# Designing a minibinder for a bacterial putative 3-methyladenine DNA glycosylase

Target sequence: MRTIGRTFFERPTVDVARGLLGKILVHGRCSGTIVETEAYLGLADGAAHASRGITERTRVIFGPPGHAYVYLIYGMHECLNLVAEPDGVPGCVLIRALEPLSGVGEMHNRRPGARLDKNLCSGPGKLTRAMGITRAQNGVDITRGDLVVRDPLCNARIEIEVTPRIGIRHCADWPLRFLIKGNPCVSVSRAAR

Starting binder sequence: MEQKFSDEFLDSMEDLIQLMEDYSPPTEDEIKIMEKVLARGPKDIDQFFEFLVEYLEENGLDFENYPFLKALYKHYKKNR

A model of the two together, with the target as the first chain:
């Protein structure tokens, strides 16, 4: 499997968000297929952290693409974002769910409440806990090292479903959530209840 | 010092929050209230809501002003 380089991430945010579906997120011995993403566009996107401009928190979004942006939400969940767009152009992609691939035993050790493999990474806070991703990874270069994205050995045909993003008030009807249609590891929603 | 929560608690909260976010996402004030309640160190979802009710009462705050938190609590009560 080949590690995805910086040029993949230099593309428009939506193209990165769609293109990440089916790629493999790797952290150490753990890996999973990316099955759900959300695009957060730059200054025009009121739901994006970057819409407030450069702060200590958002500086990474305005920097080089192919870096992790990890933050704590609601005081309880780490969310992993991958920075997109050329250096100086803000855009990032939230990773919302993975299909577990390797290190599944370690994921279960980190997530004793998950009864099934499909429940290990089926949400943005679930996947970071399973993968051992914390704010310690904030700002790291994901084109090399222990936290990377790789191409799969075989490109399975995937069908992408597009919906509005979850949990935002601004630009709430923009179709910026992307998921692999029919994948059981996609995060829980009202429709699934 | 960061709070350490059990996986079962975080799992339950993530699922419940995501369900309610589809309907009505939290305001900044509601997020701050949740953070204050979490700082009390609830051990599970039952204790989280116990602390939430206590926090609102202690501060003279009305659930009616916090639609996301109200919906969260209502759903929690329904599914007990």
């Amino acid at each position: 499997m080949r590690t995805i380089g910086r040029t993949f991430f230099e593309r428009p945010t939506v193209d990165v968000a769609r293109g990440l579906l089916g790629k493999i997120l790797v952290h150490g011995r753990c890996s999973g297929t990316i099955v759900e993403t959300e695009a957060y566009l730059g200054l025009a996107d009121g739901a994006a952290h970057a819409s407030r401009g450069i702060t200590e928190r958002t500086r990474v979004i305005f920097g080089p693409p192919g870096h992790a942006y990890v933050y704590l939400i609601y005081g309880m969940h780490e969310c992993l974002n991958l920075v997109a767009e050329p250096d100086g152009v803000p855009g990032c992609v939230l990773i919302r769910a993975l299909e577990p691939l390797s290190g599944v035993g370690e994921m279960h050790n980190r997530r004793p409440g998950a009864r099934l493999d499909k429940n290990l990474c089926s949400g943005p806070g679930k996947l970071t806990r399973a993968m051992g991703i914390t704010r310690a990874q904030n700002g790291v270069d994901i084109t090399r090292g222990d936290l990377v994205v790789r191409d799969p050995l075989c490109n399975a045909r995937i069908e992408i479903e597009v919906t509005p993003r979850i949990g935002i008030r601004h630009c709430a009807d923009w179709p910026l959530r992307f998921l692999i249609k029919g994948n059981p590891c996609v995060s829980v929603s009202r429709a699934a209840r | 010092m960061e709070q350490k929560f059990s996986d079962e608690f975080l799992d339950s909260m993530e699922d419940l929050i995501q369900l309610m976010e589809d309907y009505s996402p939290p305001t900044e004030d509601e997020i701050k209230i949740m953070e204050k309640v979490l700082a009390r160190g609830p051990k599970d979802i039952d204790q989280f809501f116990e602390f939430l009710v206590e926090y609102l009462e202690e501060n003279g705050l009305d659930f009616e002003n916090y639609p996301f938190l109200k919906a969260l609590y209502k759903h929690y009560k329904k599914n007990r």

All structures and effects here are computational, so each verdict comes from a prediction and not from a laboratory measurement.

## Helix 1 and its flanking regions

Q: Step 1 applies p.Phe5Lys/p.Glu21Leu/p.Glu28Trp to the starting binder, in its opening loop, helix 1 and helix 2. What is the predicted effect?

A: It is strongly negative, and the starting design remains the current lead. Originally, binder Glu21 hydrogen-bonds to target Tyr74 and rests against Tyr74 and Gly167, while binder Phe5 and Glu28 only graze the target. The variant cannot be placed reliably, so its contacts are unknown, and no single mutation can be blamed.

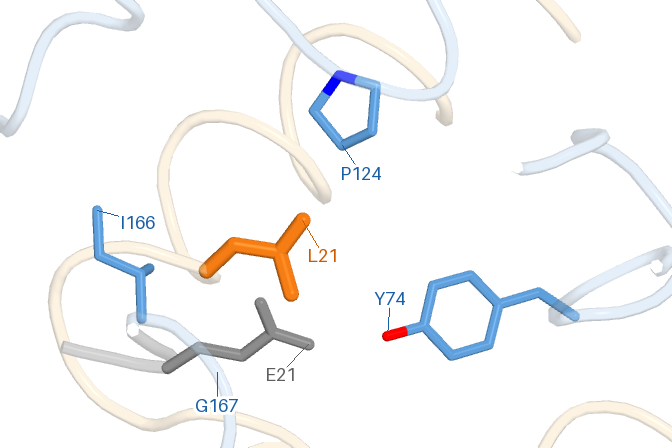
The p.Glu21Leu site is shown with target Tyr74, Ile166 and Gly167, with the old side chain gray, the new one orange and target residues blue. The close-ups each come from a single predicted structure, whose polar contacts are dashed; the text counts only contacts that most of the models share.

Q: Step 2 makes p.Asp22Gln, late in helix 1. How does it fare?

A: Predicted binding is improved, and this becomes the current lead. Like aspartate, binder Gln22 lies against target Ser189 and hydrogen-bonds to the backbone of Arg190, but it also packs against that arginine. The longer, neutral side chain may fit this loop better, although the added contact need not be the cause.

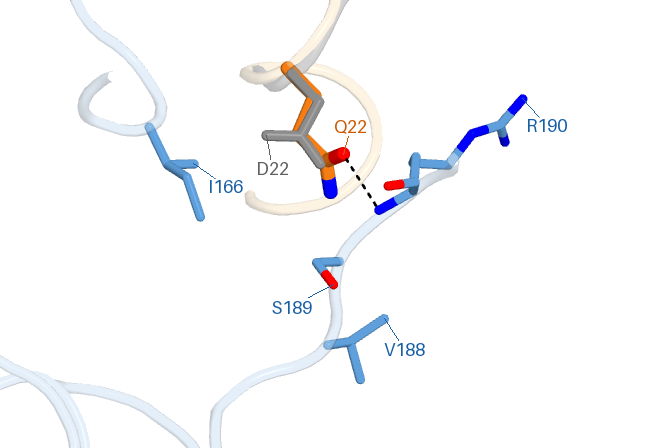
The p.Asp22Gln site is shown with target Val188, Ser189 and Arg190.

Q: What follows from p.Met13Ser/p.Gln22Thr/p.Met34Leu, spanning helices 1 and 2, in step 3?

A: A large predicted loss follows, so the current lead stands. In the lead, binder Met13 meets target Met76, binder Met34 meets target Tyr74, and binder Gln22 engages target Ser189 and Arg190. Shortening these side chains could loosen the fit, but the variant has no dependable modelled placement to confirm this.

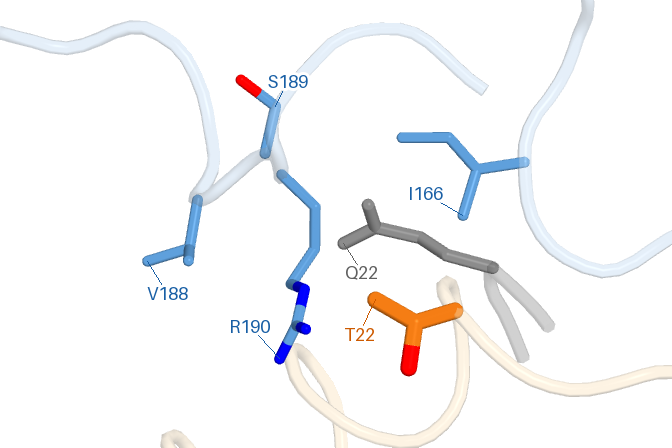
The p.Gln22Thr mutation is overlaid on the earlier pose, beside target Val188, Ser189 and Arg190.

Q: Step 4 changes helix 1 with p.Phe9Leu alone. What happens to predicted binding?

A: It is sharply reduced, and the mutation is set aside. Binder Phe9 has no consistent contact with the target, and the variant's position on the target is uncertain. Contacts do not explain the loss; an indirect effect on how this particular sequence packs is one possibility.

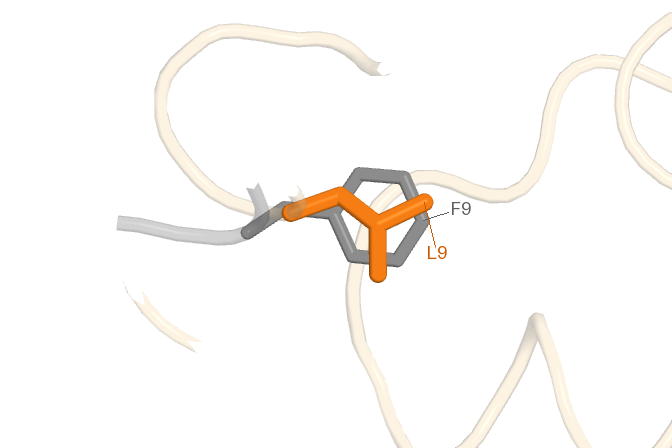
The p.Phe9Leu mutation is overlaid on the earlier pose, with no target residue near enough to draw.

Q: In step 5, p.Gln3Ala alters the binder's opening loop. What is the result?

A: The predicted effect is strongly negative, so binder Gln3 stays. Neither glutamine nor alanine makes a lasting contact with the target here, which leaves the result unexplained.

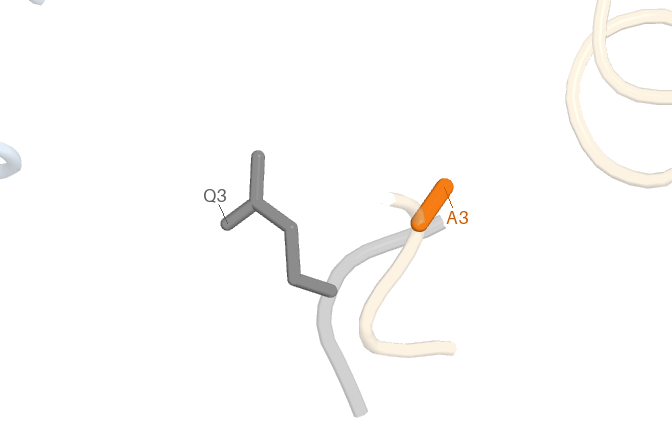
The p.Gln3Ala site is shown, with no target residue within drawing range.

Q: Step 6 combines p.Gln18Ile/p.Gln22Asp/p.Met34Phe across helices 1 and 2. How does this compare with the current lead?

A: It brings a large predicted loss and is dropped. Binder Gln18 hydrogen-bonds to target Ser187 and the Val188 backbone, which an isoleucine side chain cannot do. The other mutations reverse step 2 and put a rigid ring where binder Met34 meets target Tyr74. Any of these could matter, and no trustworthy bound arrangement emerges.

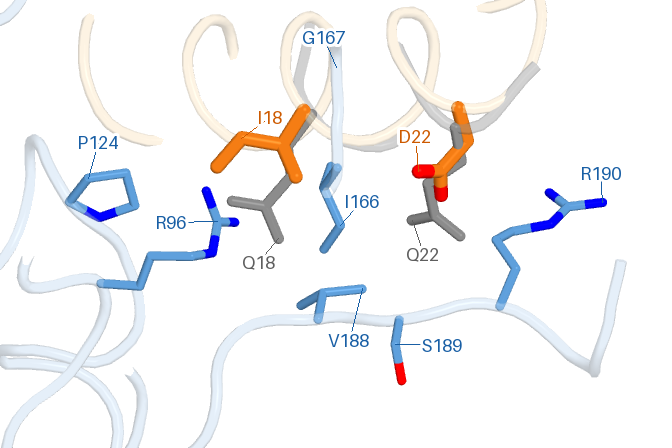
The p.Gln18Ile/p.Gln22Asp mutations are overlaid on the earlier pose, near target Ile166, Val188, Ser189 and Arg190.

## The acidic and nonpolar surfaces of helix 1

Q: Step 7 replaces acidic residues in helix 1 with p.Glu8Leu/p.Glu14Met/p.Asp15Tyr. What does the prediction say?

A: Predicted binding is reduced, and the current lead is kept. Binder Met14 preserves the packing of Glu14 but loses its salt bridge to target Arg129 and its hydrogen bonds to the Gly125 and Lys126 backbone. Binder Tyr15 trades a salt bridge with target Lys126 for packing against Lys126 and Arg193, plus a hydrogen bond to the Arg193 backbone. Binder position 8 stays marginal. Lost charge pairing with this basic patch is a plausible cause, though no mutation is isolated.

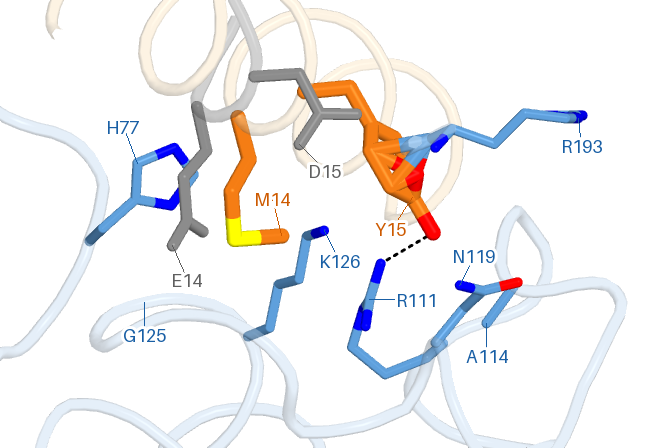
The p.Glu14Met/p.Asp15Tyr sites are shown with target His77, Gly125, Lys126 and Arg193.

Q: What comes of p.Leu10Phe/p.Pro25Val/p.Leu38Asp in step 8, affecting helix 1, the following loop and helix 2?

A: The predicted loss is large, and none is retained. In the lead, binder Leu10 nestles against target Met76, His77 and Arg129, binder Pro25 against target Gly167 to Arg169, and binder Leu38 against target Gly75 and Met76. Extra bulk, a looser loop or a charge beside methionine might each interfere, but the variant's placement is too uncertain to tell.

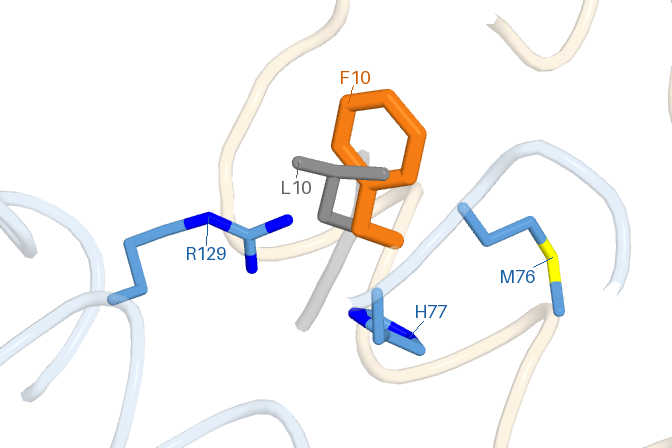
The p.Leu10Phe site is shown with target Met76, His77 and Arg129.

Q: Step 9 shortens a helix 1 side chain with p.Gln18Ser. What is the outcome?

A: This is a predicted gain, and Ser18 joins Gln22 in the current lead. Serine gives up the hydrogen bonds to target Ser187 and Val188, only brushing the latter, while binder Glu8 settles against target Pro112. The local contacts do not explain the gain; perhaps a small residue lets the helix sit more comfortably.

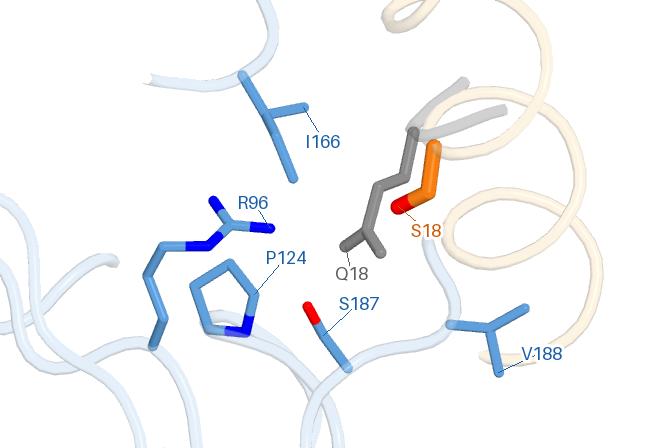
The p.Gln18Ser site is shown with target Pro124, Ser187 and Val188.

Q: How does step 10 turn out, with p.Phe5Asn/p.Ile17Met/p.Glu21Asn in the opening loop and helix 1?

A: Predicted binding is greatly reduced, so the lead holds. Binder Met17 keeps isoleucine's contact with target Tyr74 and adds Met76, but binder Asn21 loses glutamate's hydrogen bond and packing with Tyr74. Binder position 5 no longer grazes target Gly75. Other contacts also vanish, including the salt bridge from binder Asp11 to target Lys126, suggesting that the combination disturbs the seating of helix 1.

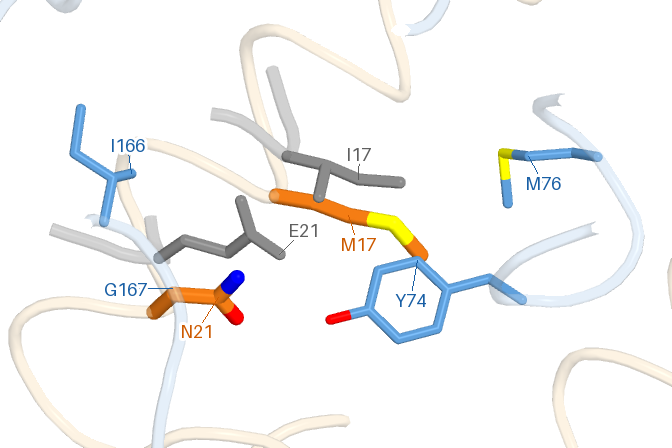
The p.Ile17Met/p.Glu21Asn sites are shown with target Tyr74, Met76 and Gly167.

## Charged positions on helices 1 and 2

Q: Step 11 reverses a charge in helix 2 with p.Lys36Glu. What changes?

A: Predicted binding is essentially unchanged, and the lead keeps Lys36. Neither side chain engages the target consistently. Binder Gln22 loses its packing with target Ser189 and its hydrogen bond to Arg190 at no evident cost, so those contacts appear dispensable.

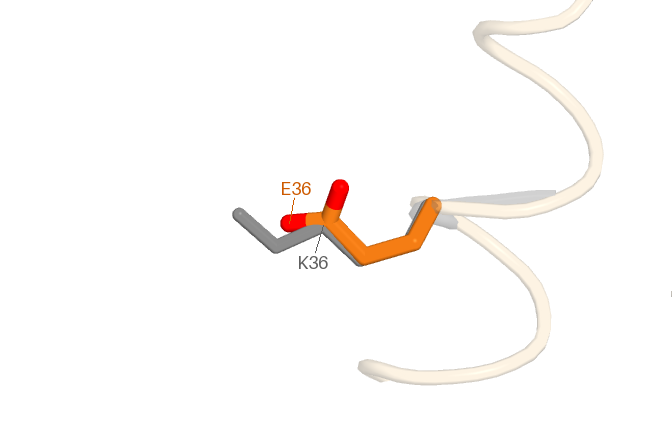
The p.Lys36Glu site is shown, with no target residue close enough to include.

Q: What does p.Asp11Gly in helix 1 do in step 12?

A: Its predicted effect is negative, and Asp11 is retained. This binder aspartate forms salt bridges with target Arg111, Lys126 and Arg129, which glycine scarcely reaches. The loss probably reflects the missing negative charge, and glycine may also make the helix less stable.

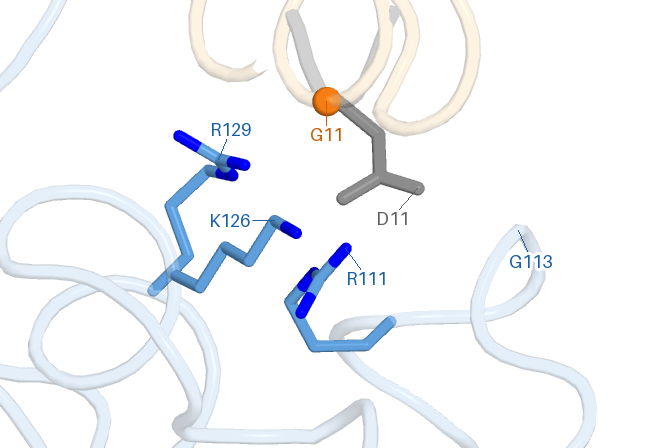
The p.Asp11Gly site is shown with target Arg111, Lys126 and Arg129.

## Around target Tyr74 and Met76

Q: Step 13 makes p.Glu21Ala in helix 1. How does the design respond?

A: There is no appreciable predicted change, and the current lead stays. Alanine loses the hydrogen bond and packing with target Tyr74 and only skims Gly167. Binder Glu21 therefore seems to contribute little overall, and its removal alone is unlikely to explain steps 1 and 10.

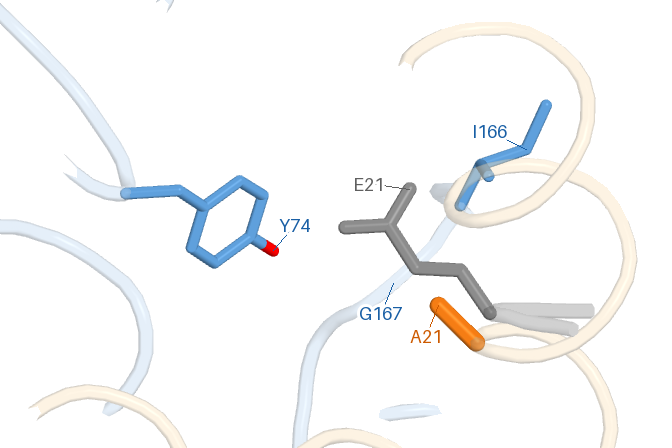
The p.Glu21Ala site is shown with target Tyr74, Ile166 and Gly167.

Q: One helical turn away, step 14 introduces p.Ile17Gln. What is predicted?

A: A large predicted loss results, so binder Ile17 stays. Glutamine still lies against target Tyr74 and even adds a hydrogen bond to His77. The site seems to prefer isoleucine's branched, nonpolar shape, and the new bond may not repay the cost of taking an amide out of water.

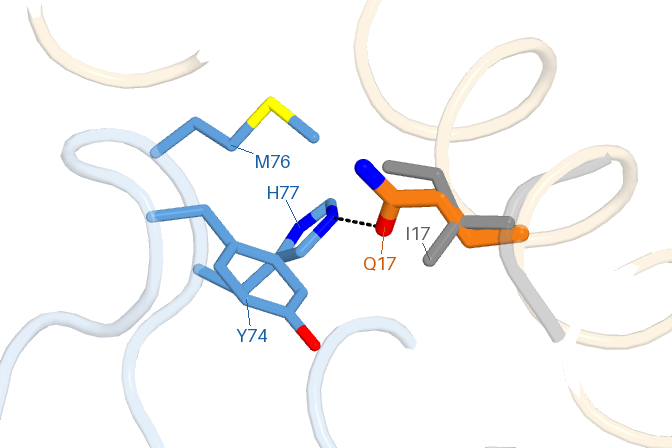
The p.Ile17Gln site is shown with target Tyr74, Met76 and His77.

Q: Step 15 places p.Ile31Asn in helix 2. How does it compare?

A: Predicted binding is reduced, and the mutation is not kept. Binder Asn31 maintains packing with target Tyr74 and adds a hydrogen bond to it. Binder Glu35 and Leu38 also gain contact with that ring, while Glu21 loses its packing there and Asp11 loses its salt bridge to target Lys126. Again, a nonpolar neighbor appears to suit the tyrosine better.

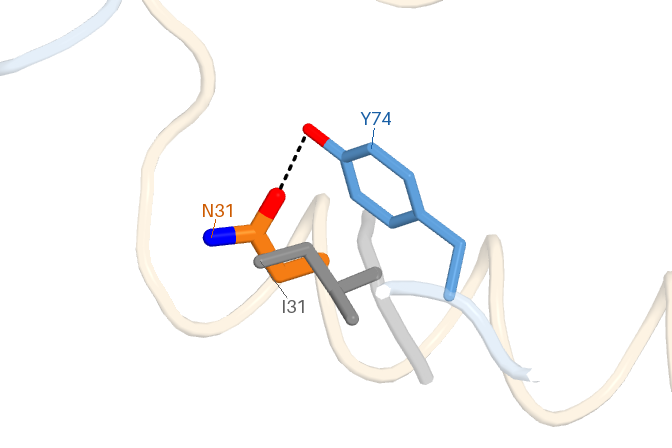
The p.Ile31Asn site is shown with target Tyr74.

Q: Step 16 joins p.Phe9Leu/p.Glu21Ala/p.Leu38Ser across helices 1 and 2. What is their combined effect?

A: The predicted effect is positive, and all three enter the current lead. Binder Leu9 now reaches target Met76, as does binder Phe5. Binder Ser38 gives up leucine's contact with Met76, stays against target Gly75 and hydrogen-bonds to the Tyr74 backbone. Binder Ala21 leaves Tyr74, while binder Glu35 meets that ring and binder Thr27 meets target Arg169.

Alone, p.Phe9Leu gives a large predicted loss in an earlier lead and p.Glu21Ala is neutral, so context evidently matters. Binder Ser38 may make room around Met76, but it is never tested separately, and Ser18 is also absent in step 4.

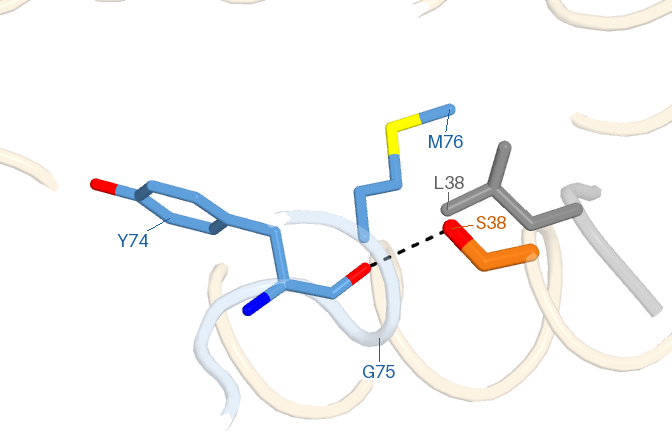
The p.Leu38Ser site is shown with target Tyr74, Gly75 and Met76.

## The target's basic patch

Q: What happens in step 17 with p.Asp7Tyr, near the start of helix 1?

A: Predicted binding is greatly reduced, and the lead keeps its aspartate. Binder Asp7 forms salt bridges with target Arg111 and Arg129 and hydrogen-bonds to the Gly113 backbone. Tyrosine merely rests against target Pro112 and Gly113, which apparently cannot replace the charge pairing.

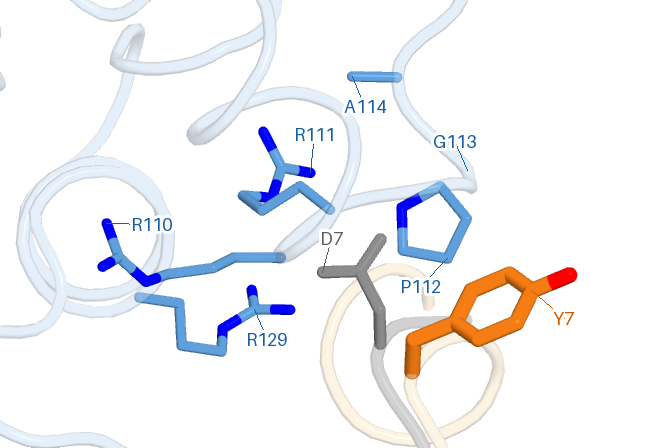
The p.Asp7Tyr site is shown with target Arg111, Pro112, Gly113 and Arg129.

Q: Step 18 makes p.Asp15Tyr by itself, midway along helix 1. What is the effect?

A: It causes a large predicted loss and is discarded. The salt bridge to target Lys126 gives way to packing against Val188 and Ser189, and the binder shifts. Binder Lys4 pairs with target Glu78 but approaches the like-charged Arg129. Binder Asp7 loses its bridge to Arg129, and binder Leu9 and Leu10 leave target Met76. The aspartate may therefore help hold the whole helix in register.

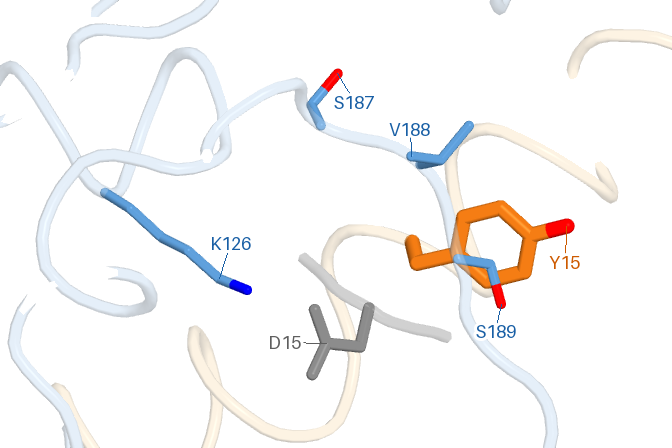
The p.Asp15Tyr site is shown with target Lys126, Val188 and Ser189.

## The whole interface

The best design comes from step 16 and carries p.Phe9Leu/p.Gln18Ser/p.Glu21Ala/p.Asp22Gln/p.Leu38Ser. It shows a large predicted gain over the start, with a confidently modelled interface.

Final binder sequence: MEQKFSDELLDSMEDLISLMAQYSPPTEDEIKIMEKVSARGPKDIDQFFEFLVEYLEENGLDFENYPFLKALYKHYKKNR

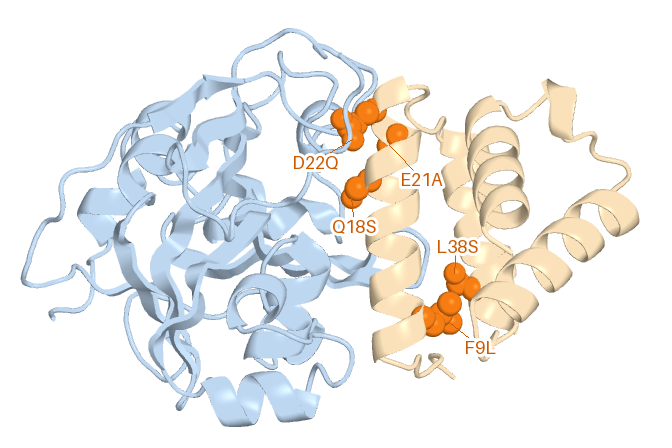
The final complex is shown with the target pale blue, the binder pale orange and side chains that differ from the start as orange spheres.

The predictions favor acidic side chains at binder positions 7, 11 and 15, facing target Arg111, Lys126 and Arg129. Binder Glu14 serves the same patch, although it is never changed alone. They also favor a largely nonpolar surround for target Tyr74 and Met76. Single mutations support binder Ile17 and Ile31, while the case for Leu10, Met13 and Met34 rests on contacts and combined changes, as does that for Pro25 beside target Gly167 to Arg169.

On the binder, small polar Ser18 and neutral Gln22 are each preferred, while Leu9, Ala21 and Ser38 are supported as a set. The predictions argue against trading the salt-bridging aspartates for tyrosine or glycine, or the isoleucines for amides, even when a hydrogen bond appears. They also caution against assuming that a residue without target contacts, such as binder Gln3, is free to change.